# Nanobody substitutions against ribosomal protein bL25

The target was large ribosomal subunit protein bL25 from Pseudomonadota.

Target sequence: MVKITFNAEKREKAGKGAARACRREGRVPAVIYGGKQESVMISLHPVELEKALDTVGFYDADIEVVLDGKKHNVKCQDVQFHPVSDKPIHVDFLRK

Starting nanobody, numbered sequentially along the chain: EVQLVESGGGLVQAGGSLRLSCVASGITIADSLLAWYRQPPGNERDWVATIIKDYIDYADSVKGRFTVSRDNAKNTLYLQMNSLEPEDTATYYCWDQDNGIWGQGTLVTVSS

In silico complex, binder last:
Amino acid sequence: MVKITFNAEKREKAGKGAARACRREGRVPAVIYGGKQESVMISLHPVELEKALDTVGFYDADIEVVLDGKKHNVKCQDVQFHPVSDKPIHVDFLRK
Amino acid sequence: EVQLVESGGGLVQAGGSLRLSCVASGITIADSLLAWYRQPPGNERDWVATIIKDYIDYADSVKGRFTVSRDNAKNTLYLQMNSLEPEDTATYYCWDQDNGIWGQGTLVTVSS
């Protein structure tokens, strides 16, 4: 089984178009949901994400997201790609 | 302008039911991550439920009593609340994660 680790930073729920602001800062917005808990909005480093996407079996991989020193075990549910650049622009993670 | 407007709150006896609505305008909610939160008087806003595409999840405190649904044709999110308890008294808010937008809230008061 392939295992992948992301180092993530938390994003705040309040405010302006936070996903767009995240991308302007050179990060990729993502969300963790499920597990009988509220969603957590995060940002990913694009180099880490692109490297992970090149991994054979990424969509079946066990993923560990490290957020504020705490580990979250998730699966990738979806990756949204920019239609022109084909760069990842949003990631959905489901808690295991 | 993008807006979420909650309605359907009111005073209800314990054991009763209410259905809350959250109508979106200026955005389409079909594929957004949407959530219901509630804020009891004098307390922090608590997560109630999340819906994204076909996935729905509930806080343990409401599972089995509350049901979330979405009507994409009406651009509306619903919360059906059954078997209400006084501890469910709160202002209920809908939230659209993709746009970072909260509704104004609708007050639910459950009397014993």

All structures were computed rather than measured, and changes in binding reflect how a prediction model scored each interface.

## Step 1: Y55L and D57E

These two CDR2 substitutions gave a far poorer predicted binder, and the starting design remained the template. Binder Tyr55 had packed against target Tyr33, Gly34 and Leu94, while Asp57 hydrogen-bonded to the backbone of target Gly35 and Lys36. The variant could not be placed reliably. Losing the ring, lengthening the acid, or both may have been responsible.

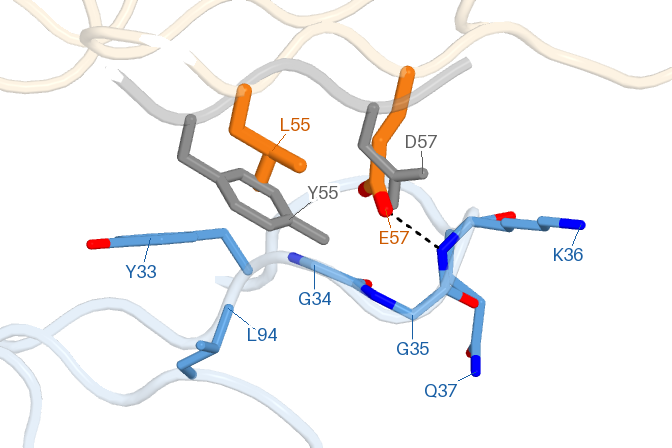
Y55L and D57E near target Tyr33, Gly34, Gly35, Lys36 and Leu94, with old side chains gray, new ones orange and target residues blue. Dashes in these pictures mark polar contacts in a single prediction; some don't hold up in repeat predictions, and the text doesn't count them.

## Step 2: L33Y and Y55R

Pairing L33Y in CDR1 with Y55R left the score about level, so the template stood. Binder residue 33 traded contacts with target Tyr33 and Ser39 for Val31, His90 and Asp92, hydrogen-bonding to the last. Arg55 kept the tyrosine's packing partners, perhaps through its flat guanidinium group. Gains and losses may have balanced: binder Asp98 gained a backbone hydrogen bond to target Ala19, while Asp60 lost its salt bridge to target Lys36.

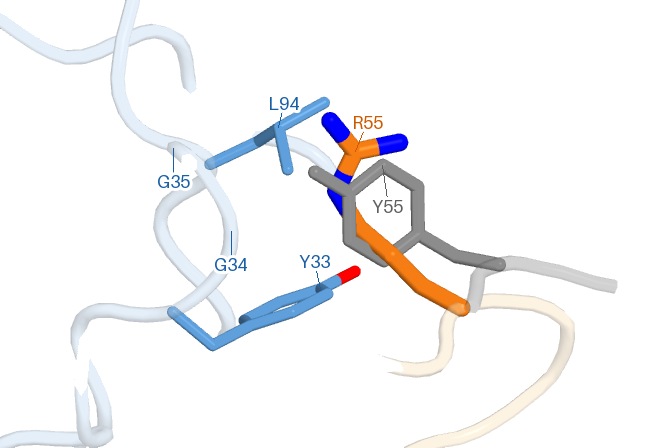
Y55R beside target Tyr33, Gly34, Gly35 and Leu94.

## Step 3: Y55K

Y55K alone was strongly disfavored by the calculation and was discarded. No dependable binding mode emerged. Lysine shares arginine's charge but lacks a broad, flat group, which may be needed to cover target Tyr33, Gly34 and Leu94.

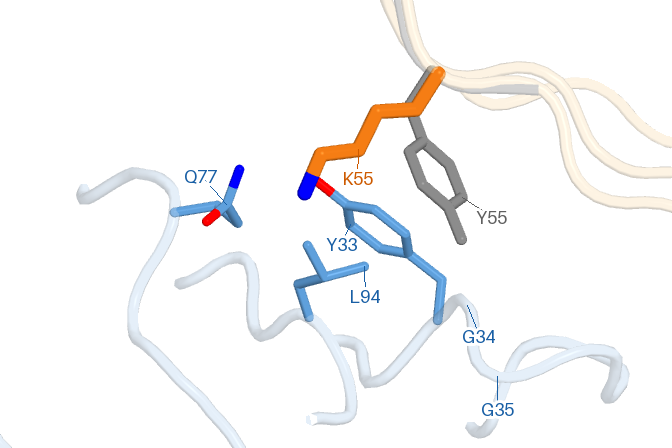
Y55K, overlaid on the template's pose, near target Tyr33, Gly34 and Leu94.

## Step 4: Y55N and Q97H

The variant combining Y55N with Q97H in CDR3 was far inferior by the score and was dropped. Binder Gln97 had lain against target Val31 and Met41 and hydrogen-bonded to Ser39. The new complex was too uncertain to interpret, although shrinking residue 55 to a small amide could have been damaging enough.

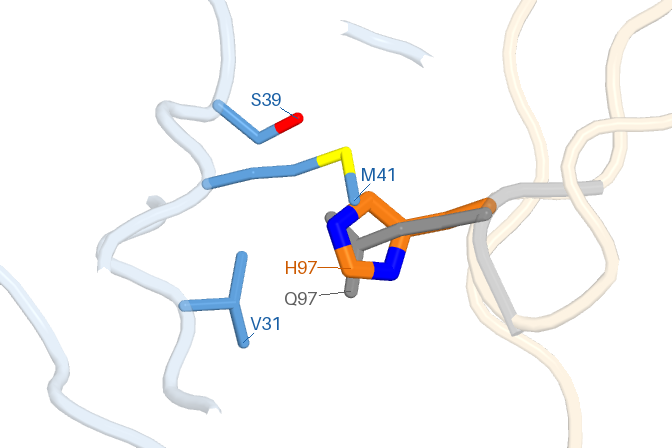
Q97H beside target Val31, Ser39 and Met41.

## Step 5: Q97S and D98N

Together, Q97S and D98N produced a better predicted binder, which became the template. The shorter Ser97 gave up the hydrogen bond to target Ser39 and only grazed Val31 and Met41. Binder Asp98 had lacked a steady partner, whereas Asn98 formed a backbone-to-backbone hydrogen bond with Ala19 in a target helix. Less bulk or less negative charge may have let CDR3 settle, but the two effects were not separated.

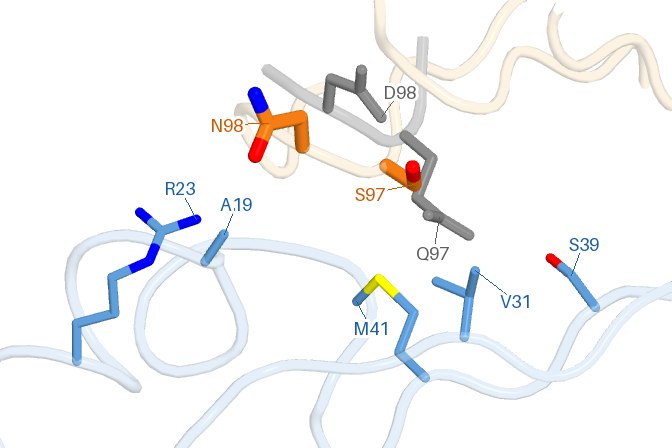
Q97S and D98N near target Ala19, Val31, Ser39 and Met41.

## Step 6: I52Y and Y58F

The calculation heavily disfavored I52Y with Y58F in CDR2, and neither was kept. Binder Ile52 had packed on target Tyr33, while Tyr58 scarcely reached target Lys36. Crowding by the new ring at 52 was a plausible cause, but the variant had no reliable placement to confirm it.

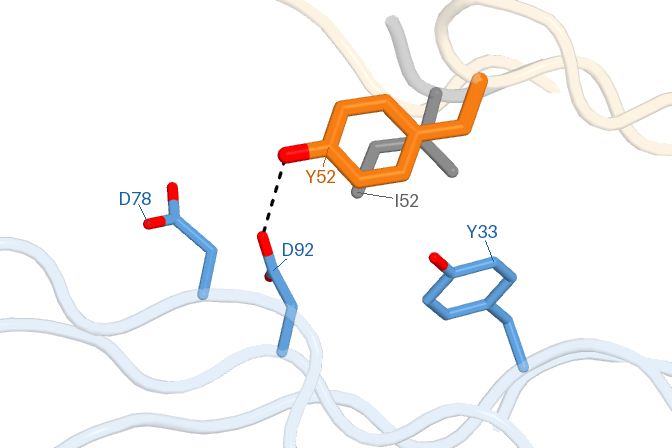
I52Y near target Tyr33, Asp78 and Asp92.

## Step 7: Y55F and I56T

Y55F with I56T proved superior by the score, and both entered the template. Binder Phe55 retained the packing on target Tyr33, Gly34 and Leu94, suggesting that the hydroxyl was dispensable on this largely nonpolar patch. Neither isoleucine nor threonine at 56 contacted the target steadily. The contacts therefore did not explain the gain or assign it to either substitution.

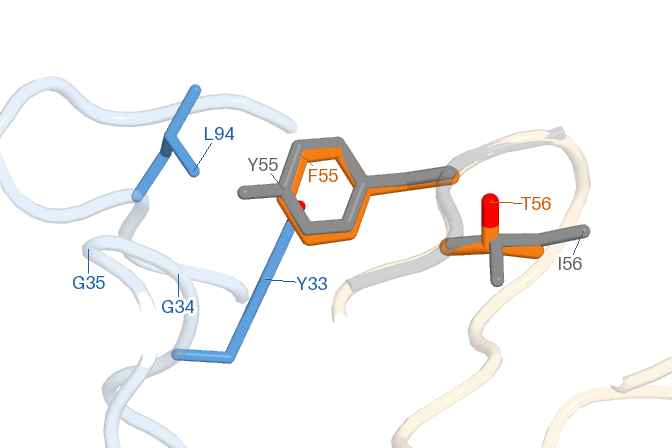
Y55F and I56T near target Tyr33, Gly34, Gly35 and Leu94.

## Step 8: S97E and G100Y

Introducing S97E and G100Y into CDR3 made a much poorer predicted binder, leaving the template unchanged. Glu97 hydrogen-bonded to target Ser39 and still touched Met41. Tyr100 packed on target Ala14 but lost the glycine's backbone hydrogen bond to Gly15. The nanobody also shifted, separating its Trp95 from target Lys13 and breaking the salt bridge from its Lys53 to target Asp92. The added bulk probably displaced it.

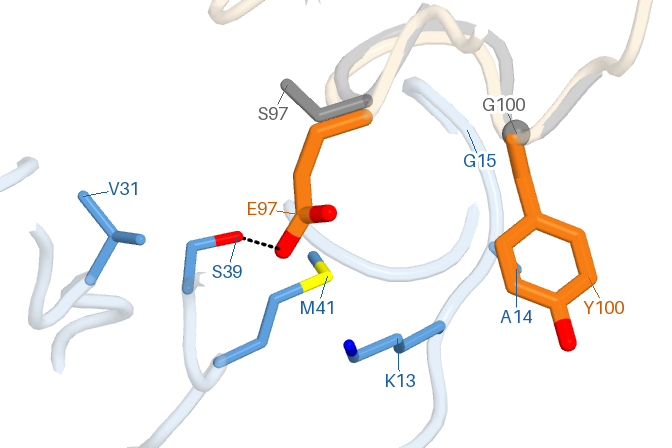
S97E and G100Y, with the old binder overlaid on the new pose, near target Lys13, Ala14, Gly15, Ser39 and Met41.

## Step 9: F55I and Y58Q

F55I with Y58Q was markedly inferior by the score and was set aside. The model found no convincing complex. Because binder Tyr58 was peripheral, the likelier cause was replacing the flat ring over target Tyr33, Gly34 and Leu94 with a branched side chain.

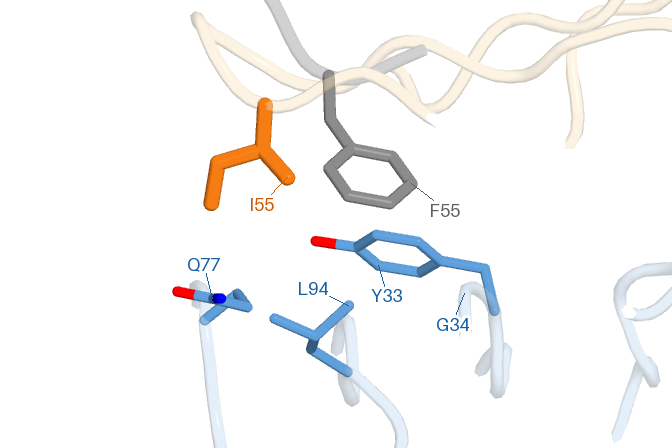
F55I beside target Tyr33, Gly34 and Leu94.

## Step 10: G100A

The calculation favored G100A, which was carried into the template. Binder Ala100 preserved the backbone hydrogen bond to target Gly15 and added packing against Ala14, Gly17 and Ala18. Framework Tyr37 also gained a hydrogen bond to target Lys13. A methyl group apparently filled a small space against this target loop, where a tyrosine may have been too large.

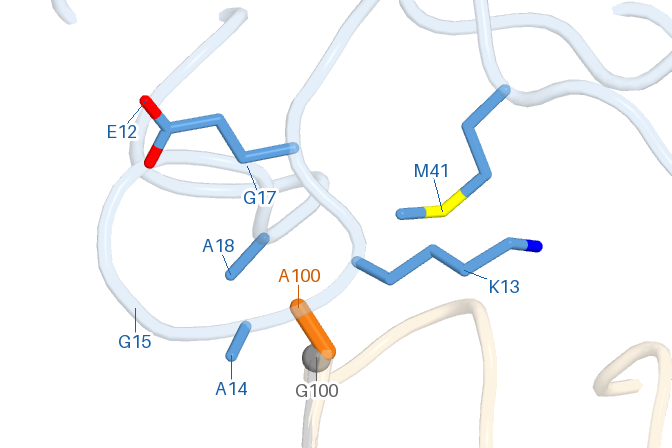
G100A beside target Lys13, Ala14, Gly15, Gly17 and Ala18.

## Step 11: W95P

W95P in CDR3 yielded a far poorer predicted binder and was not retained. Binder Trp95 had packed against target Lys13 and Met41 and hydrogen-bonded to the Lys13 backbone. Proline, with neither a large ring system nor a hydrogen-bond donor, made no steady contact. Binder Leu33, Tyr37 and Ser97 lost interactions too, suggesting that the tryptophan supported the surrounding interface.

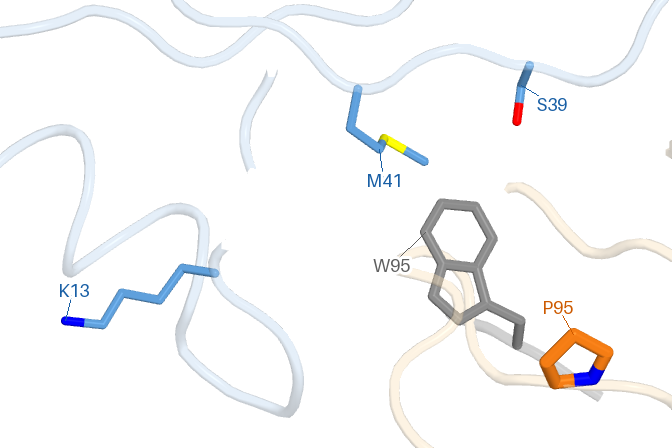
W95P near target Lys13, Ser39 and Met41.

## Step 12: S97G

By the score, S97G was much inferior, so serine stayed. The template's Ser97 rested on target Met41, which glycine hardly reached. Binder Asn98 and Asn99 lost their hydrogen bonds to target Ala19 and Arg20, and Ala100 lost contact with target Gly17. Glycine's flexibility may have loosened this whole stretch of CDR3.

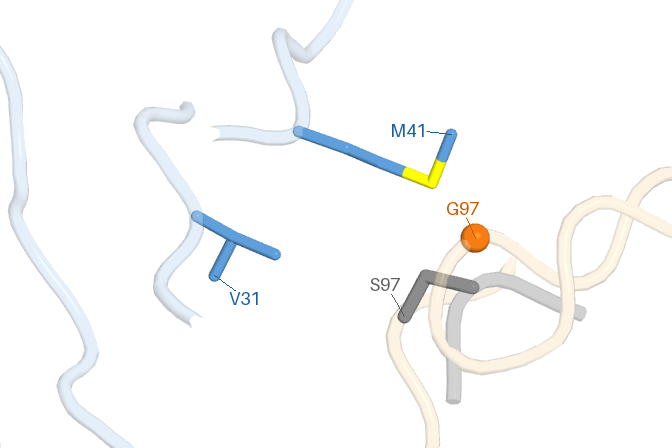
S97G near target Val31 and Met41.

## Step 13: N98L

Predicted binding was essentially unchanged by N98L, and the template kept asparagine. Binder Leu98 made the same hydrogen bond to target Ala19. That bond joined two backbones, which probably explains why such different side chains served equally.

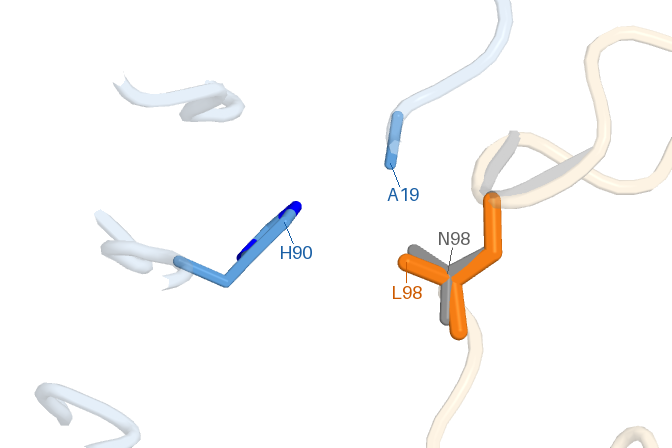
N98L near target Ala19 and His90.

## Step 14: I52D and K53Y

I52D with K53Y in CDR2 was sharply disfavored by the calculation and was rejected. Binder Ile52 had packed on target Tyr33 and Asp92, and Lys53 had formed salt bridges with Asp78 and Asp92. The variant's position was uncertain. Removing a positive charge and adding a negative one beside two target acids would be expected to replace attraction with repulsion.

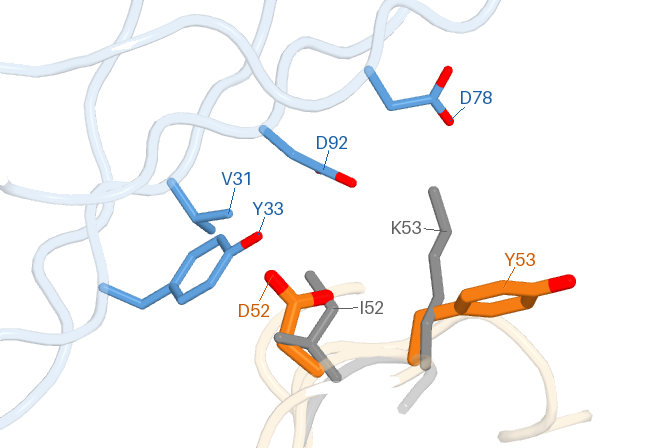
I52D and K53Y, overlaid on the template's pose, near target Tyr33, Asp78 and Asp92.

## Step 15: D57N

The substitution D57N gave a much poorer predicted binder, so aspartate remained. Binder Asp57 had packed on target Gly34 and hydrogen-bonded to the backbone of Gly35 and Lys36. With asparagine, no trustworthy complex formed. Since the two residues are similar in size, the loop probably preferred a charged carboxylate, which readily accepts bonds from backbone NH groups.

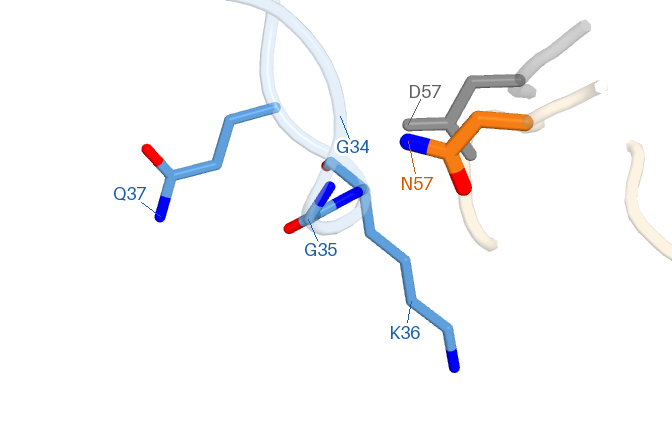
D57N beside target Gly34, Gly35, Lys36 and Gln37.

## Step 16: F55V

F55V was far inferior by the score, and the template kept phenylalanine. The variant had no well-defined placement. Valine is hydrophobic but presumably too short and branched to span target Tyr33, Gly34 and Leu94.

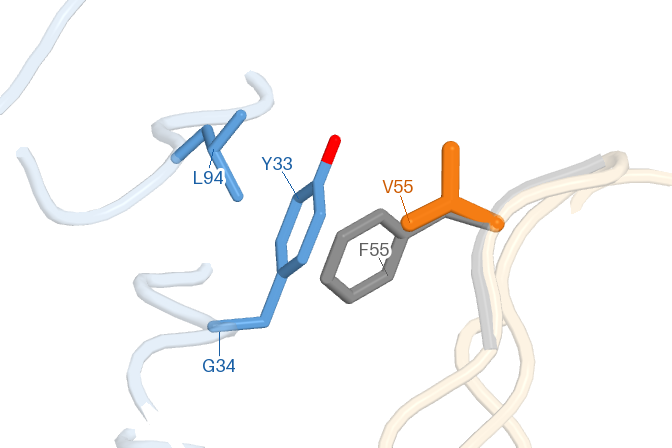
F55V, overlaid on the template's pose, near target Tyr33, Gly34 and Leu94.

## The final design

The best design was the template from step 10, carrying Y55F, I56T, Q97S, D98N and G100A. It was a far better predicted binder than the starting nanobody, with a confidently modelled interface.

Final sequence: EVQLVESGGGLVQAGGSLRLSCVASGITIADSLLAWYRQPPGNERDWVATIIKDFTDYADSVKGRFTVSRDNAKNTLYLQMNSLEPEDTATYYCWDSNNAIWGQGTLVTVSS

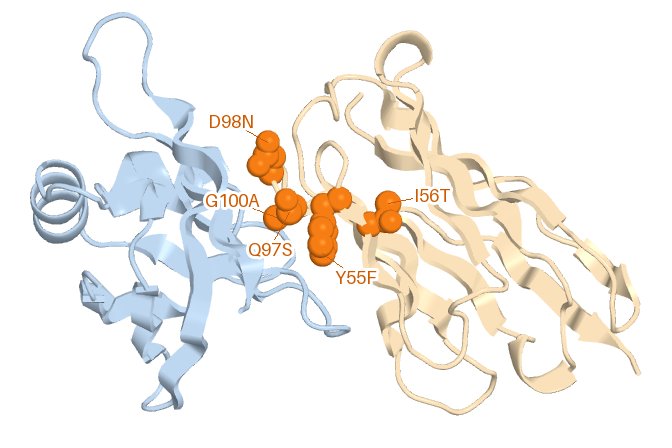
The final complex, with the target pale blue, the binder pale orange and side chains that differ from the start shown as orange spheres.

## What the target wants from a binder

In CDR2, the predictions favored a large, flat side chain at 55 over target Tyr33, Gly34 and Leu94. Phenylalanine and tyrosine served, and arginine was tolerated alongside L33Y. They also favored aspartate at 57 against the target's Gly35–Lys36 backbone. Ile52 and Lys53 appeared worth keeping near target Asp78 and Asp92, although both were changed only in pairs.

In CDR3, the predictions favored tryptophan at 95 against target Lys13 and Met41, serine at 97 on Met41, and alanine at 100 against the loop from Ala14 to Ala18. Position 98 bonded through its backbone and accepted asparagine or leucine. Binder Leu33 and framework Tyr37, Trp47 and Asp60 added contacts, the framework residues mainly with target Lys36 to Glu38.

The calculations argued against lysine or small or branched residues at 55, asparagine at 57, proline at 95 and glycine at 97. Paired substitutions also cautioned against an acid or large ring at 52 and added bulk at 97 and 100.